The target was a low molecular weight phosphatase family protein from Vibrio.

Target sequence: MYKVLFVCRHNAGRSVIAESLAQHYLPNNRFSIASGGVEPSGNINPLVKSYLEDNQLPIPHHHAHSWDERIAFEPDIVVTLCDSLQGEPTPKWMANGIRVSWQIEAFPTGYHANKNSLYQHAESVANTLKPRILRMDELLVDGLPSGLITDYMANLNH

Starting binder sequence: PPEFFRMNEDVVAFIVFLADDTAEGILRKAREQYPHLLTEEQFDDVREYIRGWKEVQAAEEAAQ

This is the structural model for those sequences.
Amino acid sequence: MYKVLFVCRHNAGRSVIAESLAQHYLPNNRFSIASGGVEPSGNINPLVKSYLEDNQLPIPHHHAHSWDERIAFEPDIVVTLCDSLQGEPTPKWMANGIRVSWQIEAFPTGYHANKNSLYQHAESVANTLKPRILRMDELLVDGLPSGLITDYMANLNH
Amino acid sequence: PPEFFRMNEDVVAFIVFLADDTAEGILRKAREQYPHLLTEEQFDDVREYIRGWKEVQAAEEAAQ
């Protein structure tokens, strides 16, 4: 059983999409999936919810969760999804797990942002993450040493 | 746009989702959804963002 935690800053967009795709496509007898944020901000991005619903993907939760709420989850693999976390101090409870970075572009916040551009960005995030998640099922067989797991997961970031 | 909104992409998405509401309606709903994350200074920034965003959206719609 691989316990995988997807992390972004707010747990409202990118990590929610990653969790949704992983819950949908990865076998639940081999993978357990959660998400969290370093600085959870409130509710899930409603354009992300719309995208997931339109594509018949699960909505894993309805409000953002701190990554500290995932101590009892005991993740084997922590995947950070945004560049703003590069300098973030790692909690002590994560010290024994595998950590990798998949750099995913943030949602646009300029005055030209609209429903269509944000929805298209959710689609772009999902299209980037889906092949990586499908490859996890193929690569993460039982009994792999931690170094090989780290190499496989890191190589998915292109 | 203010640096706050570059760091709070989910607040911007919430505002955009409510595009058909008035600026005051959007602000009222933002106060309900984010009471723990927004100071009064940040709510002033949200008000100014909504005003500027509405102006740009209206100008783009008129140009079509």

All structures were modelled, and every binding outcome is a prediction from those models rather than a measurement.

## Trial 1

The starting design received E9Q/F17Y/Q57M/E60P. Binder E9 had formed a salt bridge with target R14, lain against A106 and F107, and hydrogen-bonded to the F107 backbone. Binder F17, Q57 and E60 had met the target at P46/L47/K115, Y111/A113 and H112, respectively.

Computed binding went down sharply, and the variant could not be placed reliably. Neutralizing E9 and putting proline in a helix were both plausible causes.

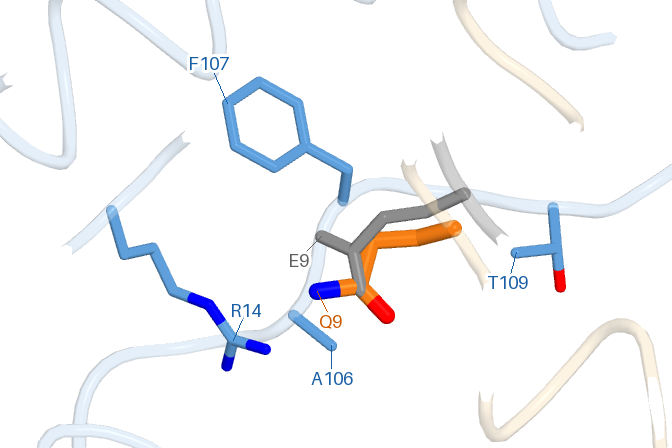
E9Q is shown near target R14, A106 and F107, with the old side chain gray, the new one orange and target residues blue. The close-ups each come from a single predicted structure, whose polar contacts are dashed; a bond that most other predictions lack is treated as absent in the text.

## Trial 2

The changes were Q33R/Y34F/L37H/W53F. Binder Q33 had hydrogen-bonded to target N43, while binder Y34 and L37 rested on target S41. Binder W53 had lain against target Y111 and bonded to the A113 backbone.

The modelled interface deteriorated badly, leaving no dependable pose. Phenylalanine lacks tryptophan's ring NH, so losing the A113 bond may have contributed.

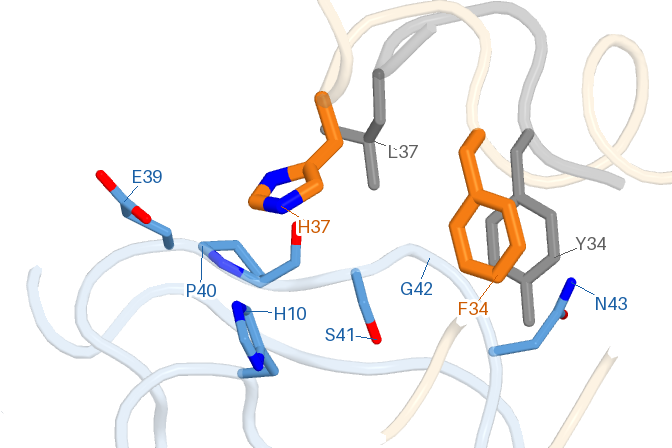
L37H and Y34F are shown beside target H10 and E39 through N43.

## Trial 3

This trial combined P1M/A13Q/Y34W/E60K. Binder P1 had grazed target T109 and G110, and binder A13 had grazed target N45, L47 and L118. Binder Y34 had contacted target S41, and binder E60 had hydrogen-bonded to target H112.

Computed binding fell steeply, with no trustworthy arrangement of the complex. Added bulk at 13 and 34 or the charge reversal at 60 could have been responsible.

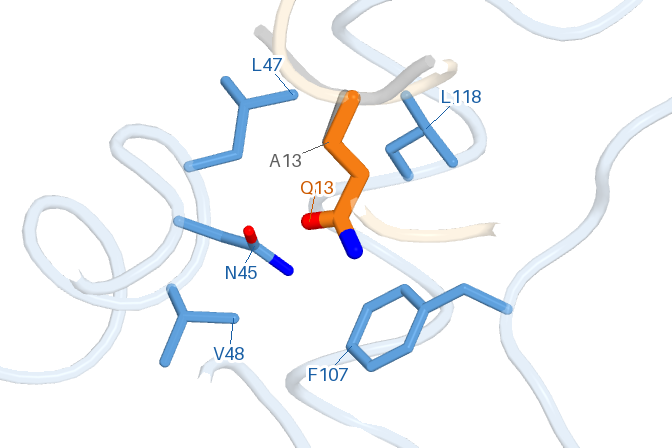
A13Q is shown among target N45, L47, V48, F107 and L118.

## Trial 4

Next came V16A/D20N/E48Y/W53V. Binder V16 had nestled against target A113, N114, K115 and L118, and binder W53 had engaged target Y111 and A113. Binder D20 and E48 had only brushed target K115 and Y111, respectively.

The modelled interface deteriorated severely, and the binder's position became uncertain. Shrinking two well-engaged hydrophobic side chains probably removed too much contact surface.

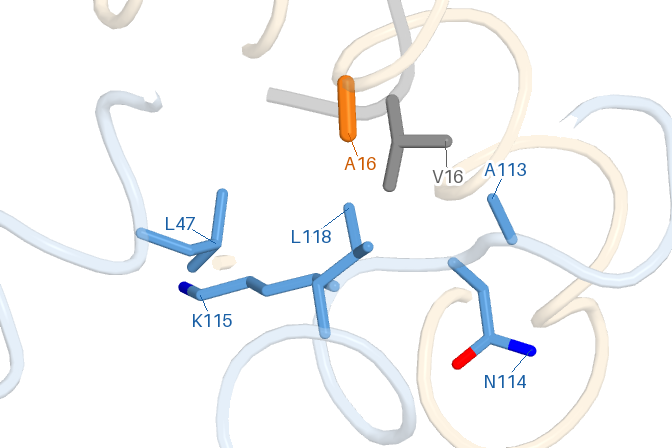
V16A is shown against target L47, A113, N114, K115 and L118.

## Trial 5

The set was P1M/R6K/V16A/F43W. Binder P1 and R6 had lightly touched target T109, with P1 also near G110. Binder V16 had sat against target A113 through K115 and L118, while binder F43 had no steady target contact.

Computed binding went far down, without a credible pose. V16A was the only change at a substantial contact, making it the leading suspect, though F43W might have disturbed the binder's fold.

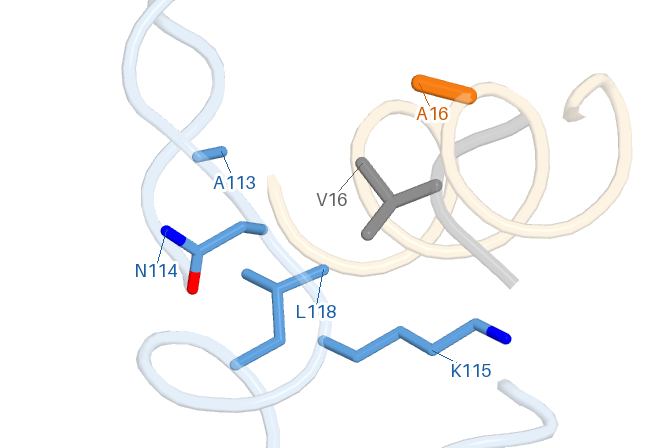
V16A, laid onto the earlier design's pose, is shown with target A113, N114, K115 and L118.

## Trial 6

The binder took P1M/F5L/Q33R/L37H. Its P1 and F5 had skimmed target T109, its Q33 had hydrogen-bonded to target N43, and its L37 had leaned on target S41.

The modelled interface deteriorated, so the starting design remained the incumbent. Binder M1 settled against target T109 and G110, and binder R33 and H37 bonded to the target backbone at N43 and P40, respectively. Binder Y49 lost its bond to the target T109 backbone, but the contacts did not clearly explain the decline.

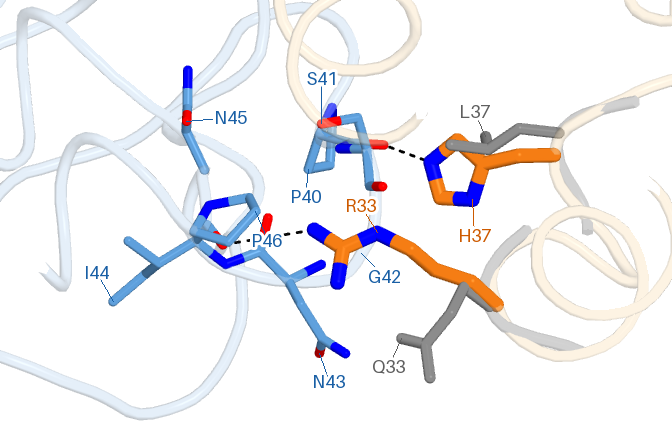
Q33R and L37H are shown along target P40 through P46.

## Trial 7

The changes were M7R/Y34L/E60L. The backbone of binder M7 had hydrogen-bonded to target H10, binder Y34 had rested on target S41, and binder E60 had bonded to target H112.

Computed binding dropped heavily, and no reliable pose emerged. Arginine at 7 may have been repelled by target R9, and leucine at 60 could not make a side-chain hydrogen bond.

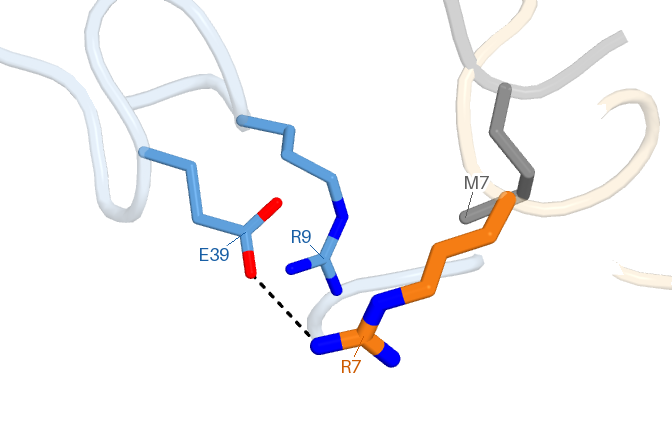
M7R is shown near target R9 and E39.

## Trial 8

This trial introduced M7E/F17V/L37R. Binder M7 had made a backbone bond to target H10, and binder L37 had contacted target S41. Binder F17 had covered target P46 and L47, with a backbone bond to K115.

Computed binding went up, and the variant became the incumbent. Binder R37 formed a salt bridge with target E39 and a hydrogen bond to target H10. Binder V17 kept the target P46 contact, E7 only grazed target R9, H10 and S84, and binder D10 shifted from target A12 to H10 and S41. The new charge pair was the likeliest benefit, although it was not tested alone.

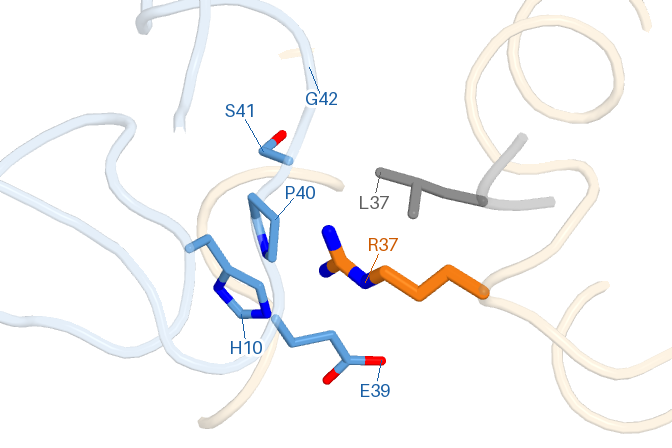
L37R is shown with target H10, E39, P40, S41 and G42.

## Trial 9

The incumbent received F5M/R6K/D21E/Y49F. Binder F5 and R6 had brushed target T109, and binder D21 had no steady partner. Binder Y49 had lain against target T109 and Y111 and hydrogen-bonded to the T109 and G110 backbone.

The modelled interface improved, and all four changes were carried forward. Binder F49 lay against target G110 and Y111, as did binder P1, while the other changed positions stayed peripheral. The tyrosine hydroxyl was evidently dispensable here, and closer nonpolar packing may have compensated for its bonds.

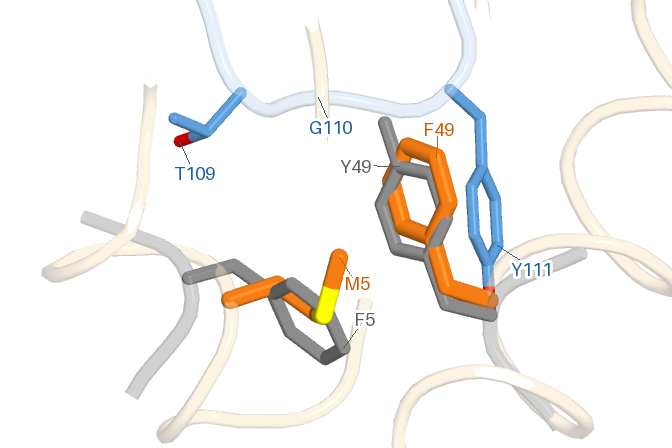
Y49F and F5M are shown beside target T109, G110 and Y111.

## Trial 10

Next came E3A/F4I/Y34F/L38F. Binder Y34 had only skimmed target S41, and the other three positions had no lasting target contact.

Computed binding rose, making this the incumbent. The new side chains added no contacts, and binder Q33 lost its hydrogen bond to target N43. The salt bridge from binder R37 to target E39, absent from the preceding model, returned. Repacking within the binder may have steadied that loop.

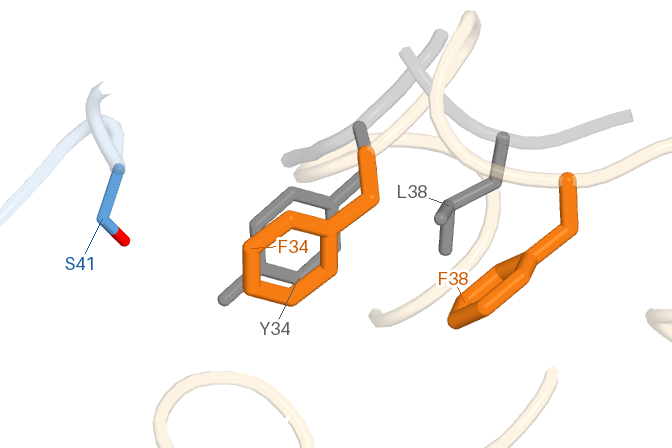
Y34F and L38F are shown near target S41.

## Trial 11

The set was E9D/D10A/A13L. Binder E9 had engaged target R14, A106 and F107, and binder D10 had contacted target H10 and hydrogen-bonded to S41. Binder A13 had grazed target N45 and L118.

The modelled interface deteriorated greatly, with no convincing placement. Aspartate kept the charge at 9 but may have been too short to reach target R14, while alanine at 10 removed a hydrogen-bonding group.

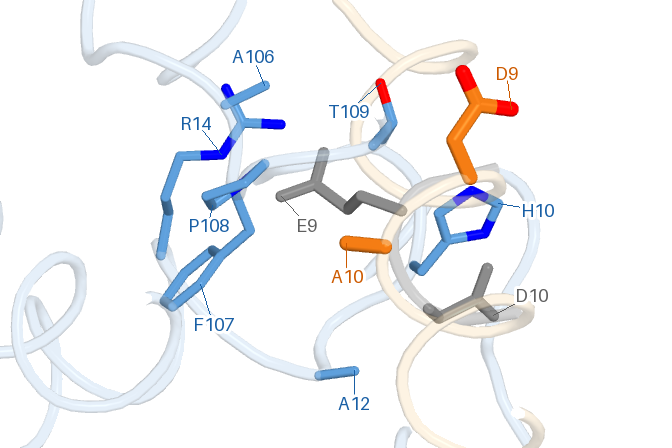
E9D and D10A, laid onto the earlier design's pose, are shown with target H10, A12, R14 and A106 through T109.

## Trial 12

This trial combined A13Q/Q33N/R37M/Q57N. Binder A13 had lightly touched target N45 and L118, and binder Q33 had brushed target G42 and N43. Binder R37 had paired with target E39, and binder Q57 had bonded to the target backbone at Y111 and A113.

Computed binding went down. Binder Q13 lay against target N45, L47 and L118, and binder N33 hydrogen-bonded to target G42 and N43. However, M37 and N57 held no steady contacts, and binder D10 left target S41. Those losses probably outweighed the gains.

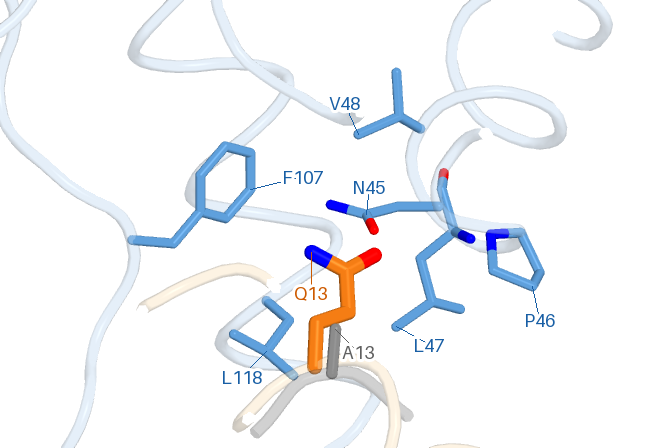
A13Q is shown among target N45 through V48, F107 and L118.

## Trial 13

The changes were E7K/E9R/F49A/G52E. Binder E7 had skimmed target R9, H10 and S84, and binder E9 had paired with target R14. Binder F49 had covered target T109 through Y111, and binder G52 had grazed that tyrosine.

Computed binding fell a long way, and the pose was unresolved. Likely causes included a positive charge facing target R14 and the loss of the binder's ring at 49.

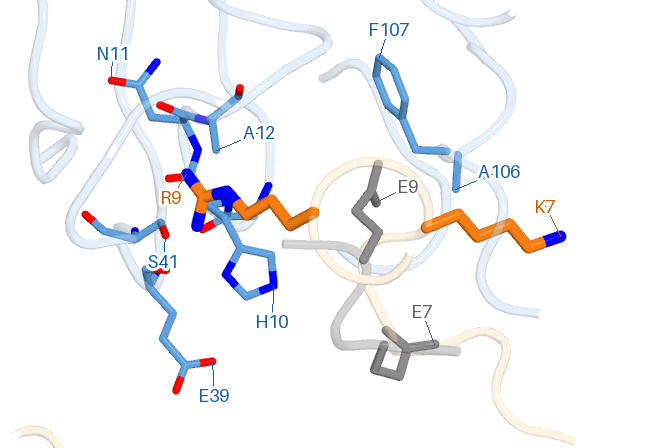
E9R and E7K, laid onto the earlier design's pose, are shown with target R9 through A12, E39, S41, A106 and F107.

## Trial 14

The incumbent took R37E/F49I/Q57N. Its R37 had formed the salt bridge with target E39, its F49 had rested on target T109 through Y111, and its Q57 had bonded to the target Y111 and A113 backbone.

The modelled interface deteriorated sharply, leaving the binder without a settled position. Binder E37 probably repelled target E39, while the smaller side chains at 49 and 57 may have fallen short of their partners.

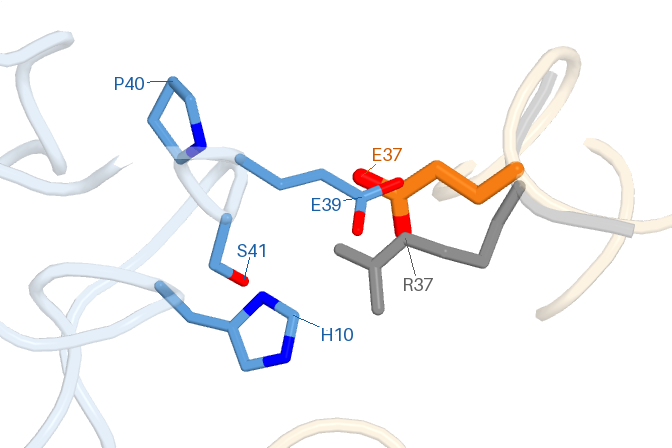
R37E, laid onto the earlier design's pose, is shown with target H10, E39, P40 and S41.

## Trial 15

Next came P2L/E9Y/R37L. Binder P2 had brushed target Y111, while binder E9 and R37 had formed salt bridges with target R14 and E39, respectively.

Computed binding went down steeply, and the complex could not be modelled with confidence. Removing both charge pairs at once was the probable reason.

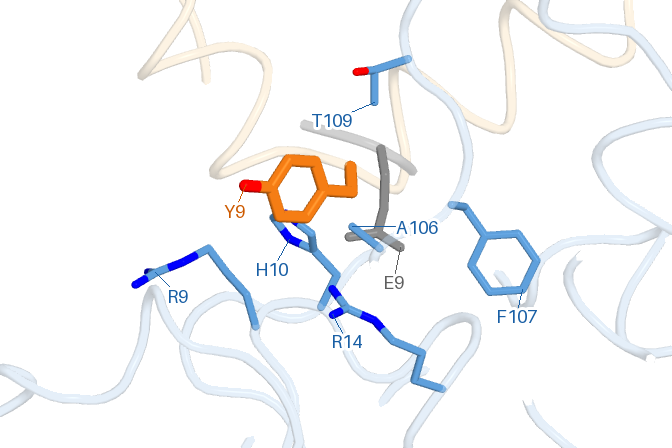
E9Y, laid onto the earlier design's pose, is shown with target R9, H10, R14, A106, F107 and T109.

## Trial 16

The set was E7K/E9D/D10E/A13D. Binder E7 had grazed target R9, H10 and S84, and binder A13 had grazed target N45 and L118. Binder E9 had engaged target R14, A106 and F107, and binder D10 had met target H10 and S41.

The modelled interface deteriorated greatly. Binder D9, E10 and D13 hydrogen-bonded to target H10, N43 and N45, respectively. Binder K7 paired with target E39 in place of binder R37, and the target R14 salt bridge vanished, as did binder V12's contact with target T109. The new polar bonds apparently could not replace those anchors.

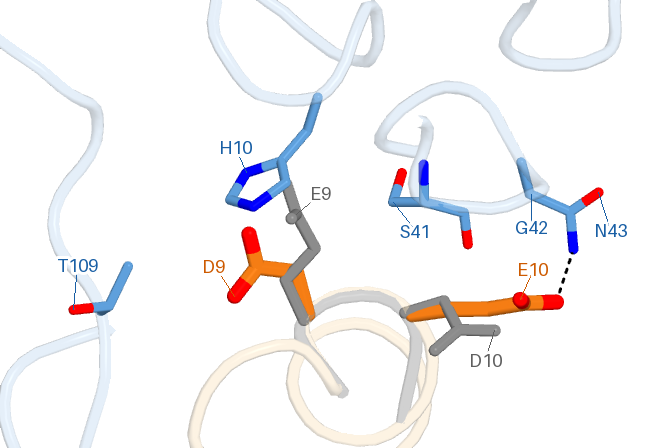
E9D and D10E, with the old binder laid onto the new pose, are shown near target H10, S41, G42, N43 and T109.

## The resulting design

The best design came from trial 10 and carried E3A/F4I/F5M/R6K/M7E/F17V/D21E/Y34F/L37R/L38F/Y49F. Its computed binding was far above that of the start, with a confidently modelled interface.

Final binder sequence: PPAIMKENEDVVAFIVVLADETAEGILRKAREQFPHRFTEEQFDDVREFIRGWKEVQAAEEAAQ

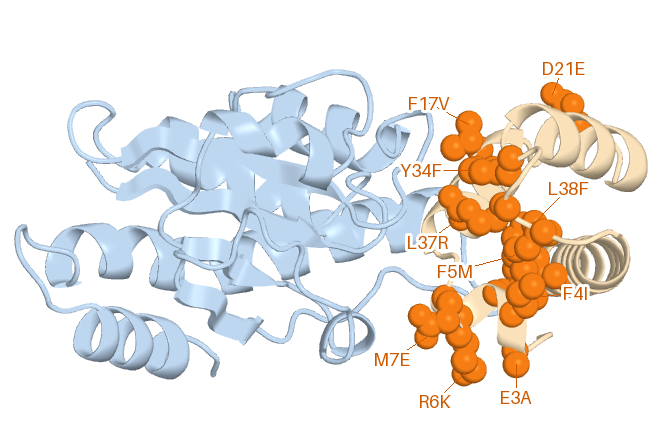
The final complex is shown with the target pale blue, the binder pale orange and side chains that differ from the start as orange spheres.

## What the predictions favored

Changes always came in groups, so preferences at single positions remained inferences. The predictions favored two charge pairs: glutamate at binder 9 facing target R14, and arginine at binder 37 facing target E39. Every variant that replaced E9, even with aspartate, fared far worse. Aspartate at binder 10 suited target H10 and S41.

Nonpolar contact came from valines at binder 12, 16 and 17, against target T109, the A113 to L118 patch and P46, respectively. Along the target's T109 to A113 loop, the favored binder residues were P1, an aromatic ring at 49, W53 and V56. Binder Q57 had the length to bond to that loop's backbone, and binder E60 bonded to target H112.

The predictions argued against shrinking binder 16, 49, 53 or 57, enlarging A13, replacing E60, or trading either salt bridge for scattered hydrogen bonds.